# Tuning a helical minibinder against an ArsR/SmtB regulator

The surface covered by this 90-residue minibinder combined a helical face, a pair of strands with their connecting turn, and a loop near the C-terminus. It belongs to a metalloregulator of the ArsR/SmtB transcription factor family from Chromatiales. All structures and outcomes here were predicted by computation, and none was measured.

Target sequence: MDLESHPFFHALSDPTRIRCLALLHAHGDLCVCDLTRALDQSQPKISRHLALLRDVGVVQARREGVWMHYHVNRELPAWAKGVLDVALPAFSATPQGRADQLAWADKAERCSPGEVND

Starting binder: GEEELEEIKKELKGYEEKVQKLKAEFKKNPEKVDVDEFIKIQEKYKKEVMKMFEDFKKKYDSDEVWELFSFAMGLIHVLLQILKKRQAKQ

Modelled complex:
Amino acid sequence: MDLESHPFFHALSDPTRIRCLALLHAHGDLCVCDLTRALDQSQPKISRHLALLRDVGVVQARREGVWMHYHVNRELPAWAKGVLDVALPAFSATPQGRADQLAWADKAERCSPGEVND
Amino acid sequence: GEEELEEIKKELKGYEEKVQKLKAEFKKNPEKVDVDEFIKIQEKYKKEVMKMFEDFKKKYDSDEVWELFSFAMGLIHVLLQILKKRQAKQ
Repeated sequence: MDLESHPFFHALSDPTRIRCLALLHAHGDLCVCDLTRALDQSQPKISRHLALLRDVGVVQARREGVWMHYHVNRELPAWAKGVLDVALPAFSATPQGRADQLAWADKAERCSPGEVND
Repeated sequence: GEEELEEIKKELKGYEEKVQKLKAEFKKNPEKVDVDEFIKIQEKYKKEVMKMFEDFKKKYDSDEVWELFSFAMGLIHVLLQILKKRQAKQ
């Protein structure tokens, strides 16, 4: 099933969605609570953006117990993957992109269990 | 049904606000916080949230349910990390 380019580029045409994608692209599989915290946005707003990205097929959801994770769709056609591989690192190098990466890296505020929690 | 989910969304938004206020108060005046008591309260609430999650996932097999409860558990986790670090320093 081919992803059409118009819906794909529409999905990328929002500042919040680009910020989500840049973090997912750089770090792979992220919990929704870490995305919400790093981007300093409300959970309903982030969830709405993730739903749009998922419906278009740019990201995929993964459930682990109570935890909800997202990642860039591993089955993207080569042209779409190529666009993300060029555009998202370029965004991450901007002031906003760098700020988002630093906010994500703050382990003291990490929501999901990535290490032993006791 | 759907009214139950909306009510939980409101409760979790209220809880998020309380967590942010507590984090700020704890950083400012850590001696005012009974760390052991707050850990017990948050562990109890964690169990309640998990019970609600198990009930809701049986009713609604939707990404919205997982997103909501994943966010709630994340808030509880962050608060418990802060409290447990302080407890270990006592």

The binder's third helix supplied most of the starting interface. Its Trp66, Ser70 and Met73 lay against the target's strands and turn, while its Glu67 and Phe71 reached the target's helices. Each round mutated the best design so far, called the baseline.

## Round 1

Threonine in place of Val19, with arginine in place of Lys85, ranked higher and became the baseline. Position 19 had no steady target contact, and Arg85 only grazed target Ala108. Elsewhere, binder Lys27 and Val78 engaged target Glu109, and binder His77 met target Trp67, suggesting an indirect benefit that neither mutation could claim alone.

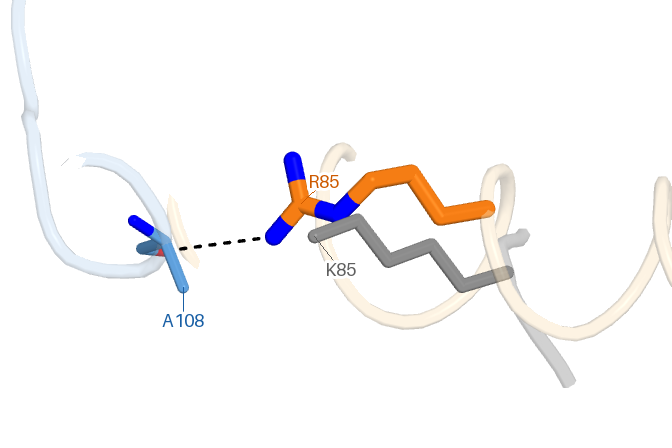
Arginine in place of Lys85 near target Ala108, with the old side chain gray, the new orange and the target blue. These views use one predicted model apiece and draw its polar contacts as dashes; the text counts only contacts that most of the models share.

## Round 2

Glutamine in place of Glu67 and phenylalanine in place of Ser70 were strongly disfavored by the calculation. The variant could not be placed reliably. In the baseline, Glu67 hydrogen-bonded to target Ser47 and Tyr70 and paired with target Arg54, while Ser70 bonded to the backbone of target Met68. A phenyl ring cannot make that bond and probably lacked room.

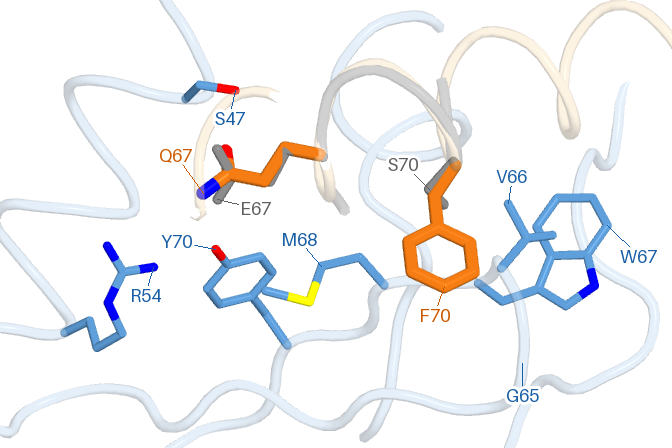
Phenylalanine in place of Ser70 and glutamine in place of Glu67, overlaid on the baseline pose near target Ser47 and Met68.

## Round 3

Tyrosine in place of Gly74 and isoleucine in place of Arg85 gave a much poorer predicted binder. Tyr74 packed against target Cys33, Thr36 and Gln43, but binder Glu67 lost its salt bridge and binder Val78 left target Cys111. Where glycine had allowed a close approach, the ring may have wedged the surfaces apart.

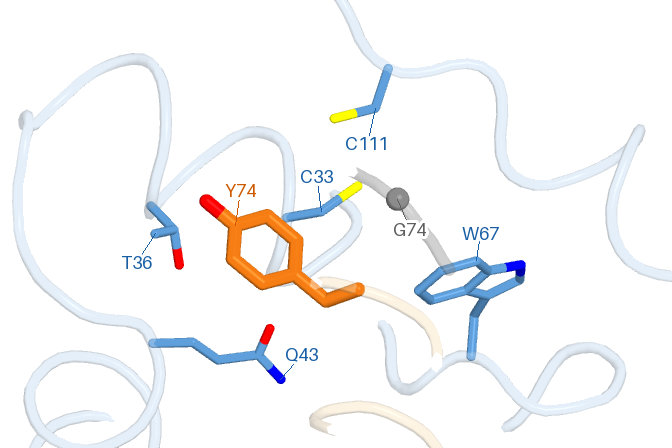
Tyrosine in place of Gly74 beside target Cys33, Thr36 and Gln43.

## Round 4

Isoleucine in place of Lys23, aspartate in place of Ser62, phenylalanine in place of Trp66 and glutamine in place of Val78 ranked about level, so the baseline stayed. Phe66 preserved packing against target Arg63 and Met68, and Gln78 added hydrogen bonding to target Glu109. This perhaps offset the loss of salt bridges from binder Lys23 and to target Arg54.

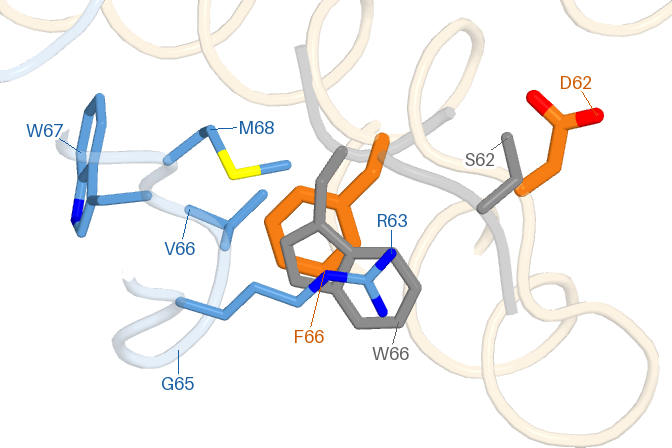
Phenylalanine in place of Trp66 and aspartate in place of Ser62 near target Arg63 and Met68.

## Round 5

With arginine in place of Trp66 and asparagine in place of Ser70, the design ranked far lower. No dependable pose emerged. Arginine would bring positive charge to where tryptophan had rested on target Arg63, and asparagine may have been too long for serine's backbone bond.

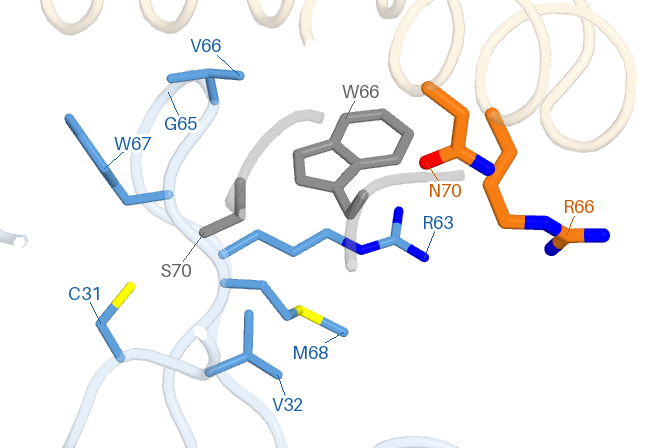
Asparagine in place of Ser70 and arginine in place of Trp66, overlaid on the baseline pose near target Arg63 and Met68.

## Round 6

The calculation favored valine in place of Ala72 with arginine in place of Gln87, and both were carried forward. Neither third-helix position contacted the target steadily before or after, and binder His77 lost its packing against target Trp67. The contacts did not explain the gain.

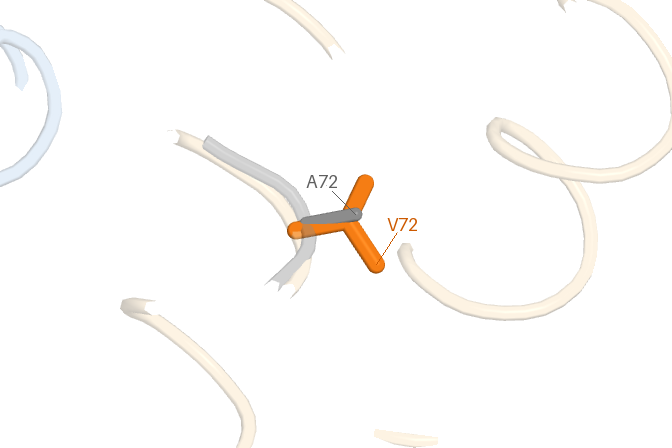
Valine in place of Ala72, with no target residue near enough to draw.

## Round 7

Histidine in place of Phe53, leucine in place of Glu67, glutamate in place of Ser70 and tryptophan in place of Ile82 ranked far lower. The binder shifted, losing salt bridges to target Glu109 and Arg54. Glu70 kept the bond to target Met68, but Leu67 held no steady contact, plausibly because a hydrocarbon cannot satisfy the hydroxyls that glutamate had engaged.

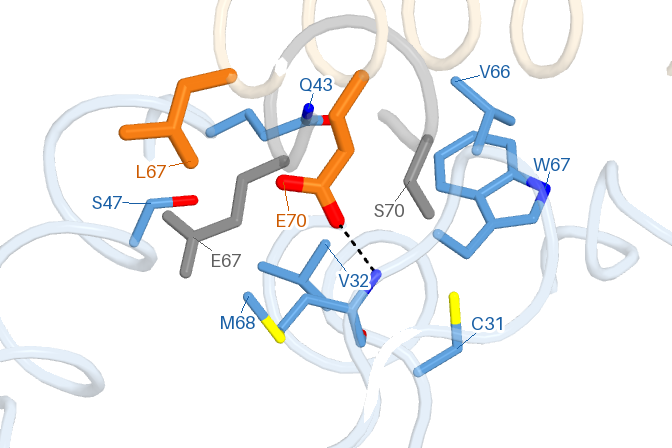
Glutamate in place of Ser70 and leucine in place of Glu67 near target Gln43, Ser47 and Met68.

## Round 8

Valine in place of Trp66 and leucine in place of Phe71 made a poorer predicted binder. The valine still touched target Arg63 and Met68 but lacked tryptophan's broad face and its hydrogen bond to the target's Gly65 backbone. Leu71 traded target Thr36 for Val32. Either smaller side chain could have loosened the fit.

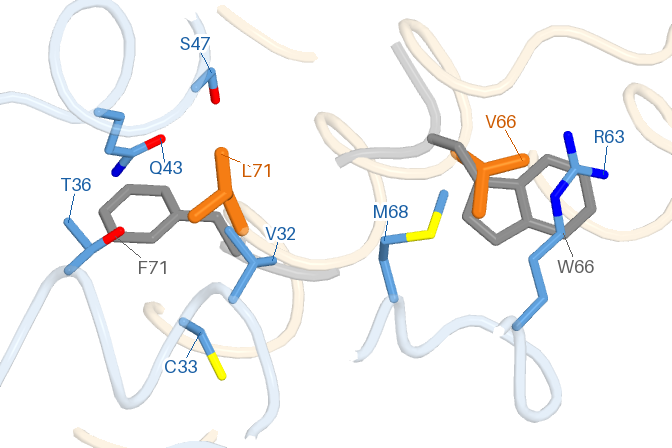
Leucine in place of Phe71 and valine in place of Trp66 near target Cys33, Arg63 and Met68.

## Round 9

Leucine in place of Phe71, now with asparagine in place of Arg85, made little difference and was not kept. Leucine covered target Cys33, Thr36 and Gln43 as the ring had, while Asn85 gave up only a glancing contact. This pointed to binder position 66 as the likelier cause of the previous loss.

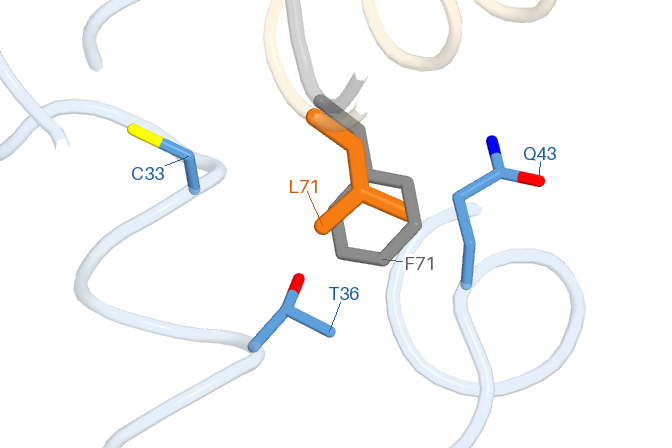
Leucine in place of Phe71 against target Cys33, Thr36 and Gln43.

## Round 10

Tyrosine in place of Lys27 and methionine in place of Phe69 roughly tied with the baseline, which was retained. From the first helix, Tyr27 replaced a salt bridge to target Glu109 with a hydrogen bond, apparently a fair exchange. Position 69 only brushed target Val66 either way.

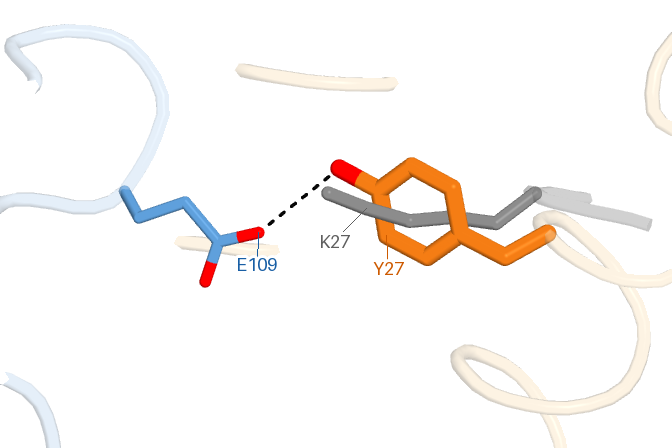
Tyrosine in place of Lys27 beside target Glu109.

## Round 11

Tyrosine in place of both Trp66 and Leu68, alanine in place of Met73 and asparagine in place of His77 ranked about the same and were not adopted. Tyr66 reproduced tryptophan's packing and its bond to target Gly65, and Ala73 still reached target Val66 and Trp67. New packing by Tyr68 against target Gln43 may have balanced Asn77's loss of target Cys111.

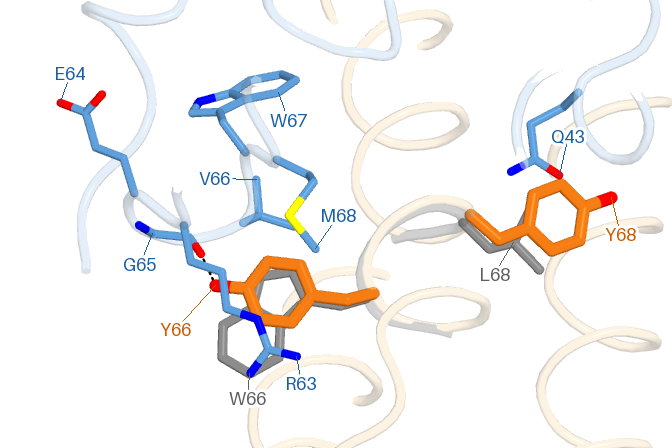
Tyrosine in place of Trp66 and Leu68 near target Gln43, Arg63 and Gly65.

## Round 12

The calculation strongly disfavored glutamate in place of both Asp63 and Met73. The binder's placement became uncertain. Asp63 had paired with target Arg54 and Arg63, and glutamate preserves that charge. The likelier problem was burying a carboxylate where Met73 had covered the target's hydrophobic Val66 and Trp67.

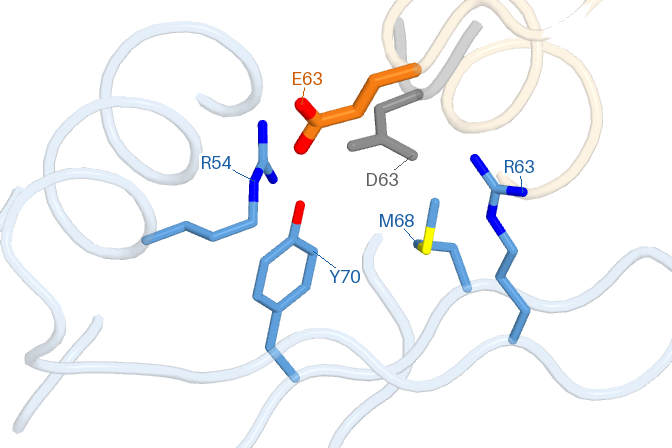
Glutamate in place of Asp63, overlaid on the baseline pose near target Arg54 and Arg63.

## Round 13

Asparagine in place of Lys27 and leucine in place of Phe53 ranked lower. Asn27 no longer reached target Glu109. On the second helix, Leu53 kept target Val66 but lost target Gly65, whose exposed backbone suits a flat ring. Either loss could have mattered.

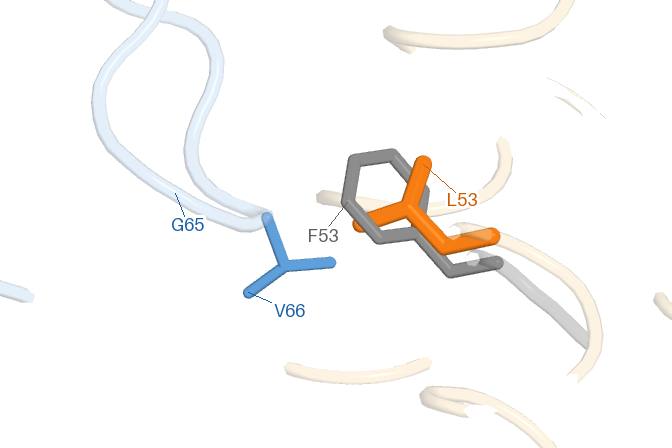
Leucine in place of Phe53 beside target Gly65 and Val66.

## Round 14

Histidine in place of Trp66, aspartate in place of Glu67, alanine in place of Phe71 and lysine in place of Arg85 produced a far poorer predicted binder. His66 and Asp67 still hydrogen-bonded to the target, but Asp67 lost target Arg54 and Met68, and Ala71 lost target Cys33 and Thr36. Polar contacts apparently could not make up for so much missing bulk.

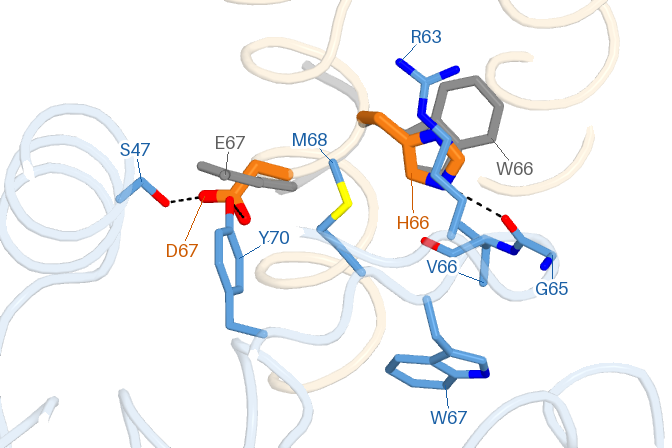
Aspartate in place of Glu67 and histidine in place of Trp66 near target Ser47, Arg63 and Tyr70.

## Round 15

Methionine in place of Phe53 and tyrosine in place of Arg85 were heavily disfavored. Met53 lost target Gly65, as histidine and leucine had, and binder Trp66 lost its bond to that glycine too. Tyr85 made no steady contact, so suspicion fell on position 53, though the contacts did not explain the size of the drop.

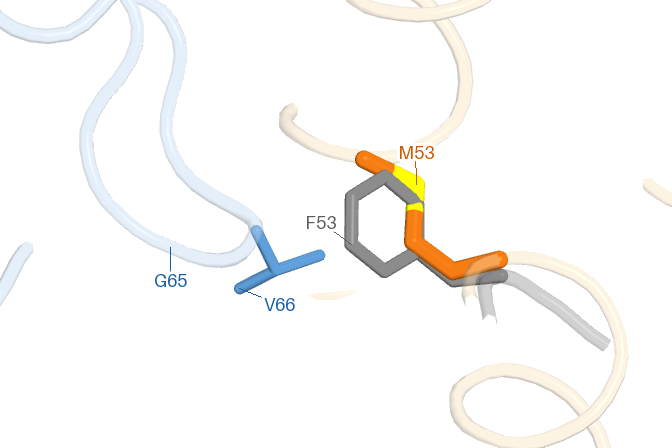
Methionine in place of Phe53 beside target Gly65 and Val66.

## Round 16

Asparagine in place of Asp61 and alanine in place of Asp63 scarcely moved the ranking, and the baseline stood. In the binder's loop, Asn61 hydrogen-bonded to target Arg63, while Ala63 merely skimmed the surface. The aspartates' salt bridges therefore seemed dispensable, as solvent-exposed pairs often are.

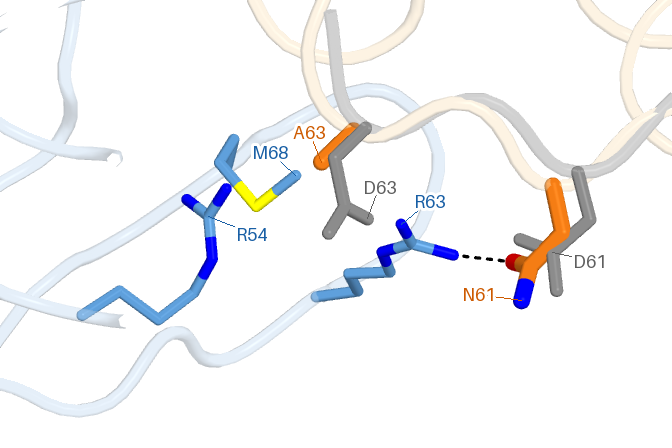
Alanine in place of Asp63 and asparagine in place of Asp61 near target Arg54 and Arg63.

## Round 17

Lysine in place of Glu17, aspartate in place of Ser62, glutamine in place of Val78 and tyrosine in place of Arg86 gave a better predicted binder, which became the baseline. Gln78 retained valine's packing, added target Arg110 and bonded to the backbone of target Glu109. The others made little or no contact. Asp62 and Gln78 had also appeared in round 4, where accompanying mutations may have masked a benefit, but neither was tested alone.

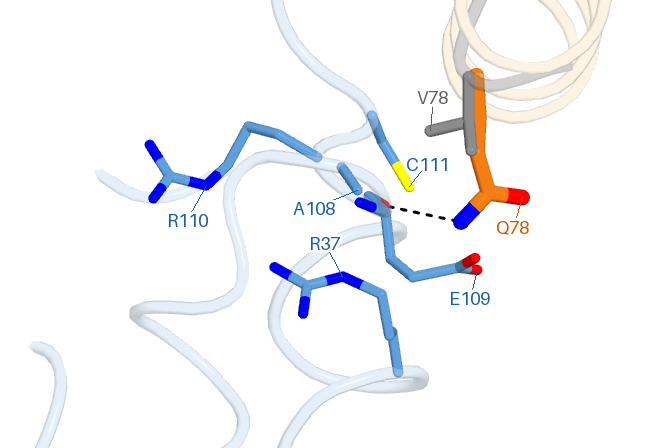
Glutamine in place of Val78 beside target Glu109, Arg110 and Cys111.

## Round 18

Tyrosine in place of Ser70 and isoleucine in place of His77 ranked far lower. The calculation found no trustworthy arrangement. Tyrosine probably crowded the target strand at Trp67 and Met68, and isoleucine could not reproduce His77's hydrogen bond to the backbone of target Cys111.

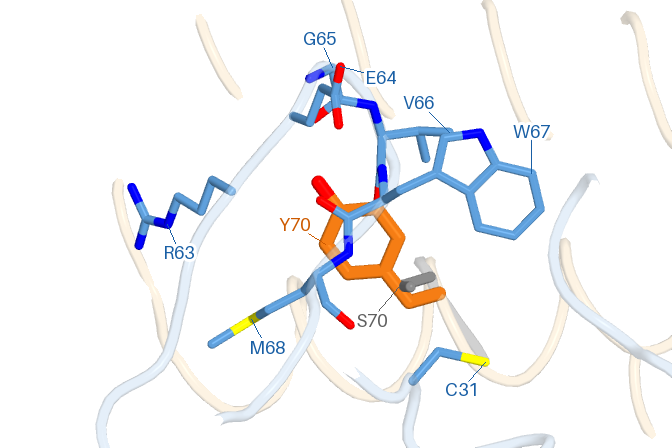
Tyrosine in place of Ser70, overlaid on the baseline pose near target Trp67 and Met68.

## The final design

The best design came from round 17 and ranked far higher than the start. It carried Lys17, Thr19, Asp62, Val72, Gln78, Arg85, Tyr86 and Arg87, leaving the central interface residues unchanged.

Final binder: GEEELEEIKKELKGYEKKTQKLKAEFKKNPEKVDVDEFIKIQEKYKKEVMKMFEDFKKKYDDDEVWELFSFVMGLIHQLLQILKRYRAKQ

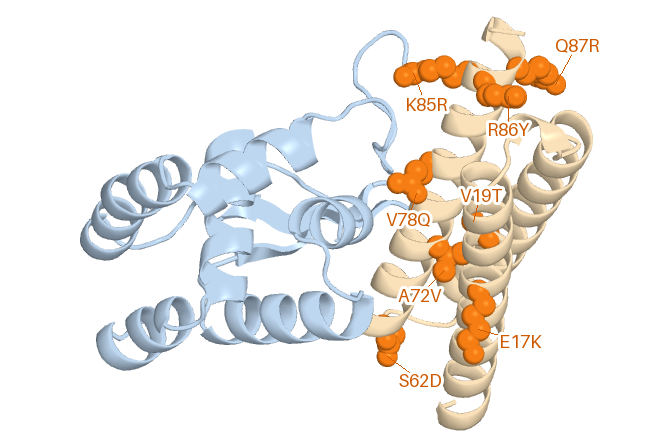
The final complex, with the target pale blue, the binder pale orange and the mutated side chains as orange spheres.

## What this target wants

Because mutations came in groups, the preferences at single positions are inferences. Along the target's strands and turn, the predictions favored a binder with phenylalanine at 53, a large aromatic at 66, a nonpolar residue at 73, and serine at 70 bonding to the backbone of target Met68. Toward the target's helices, they favored glutamate at 67, phenylalanine or leucine at 71, and glycine at 74. At the target's C-terminal loop, the best design offered Lys23 and Lys27 for salt bridges, and His77 and Gln78 for backbone hydrogen bonds.

The predictions disfavored designs that enlarged binder position 70 or 74, put charge at 66 or 73, cut 71 down to alanine, or replaced Phe53 or Glu67. Close fit against the target's strands appeared to matter more than the salt bridges from binder positions 61 and 63.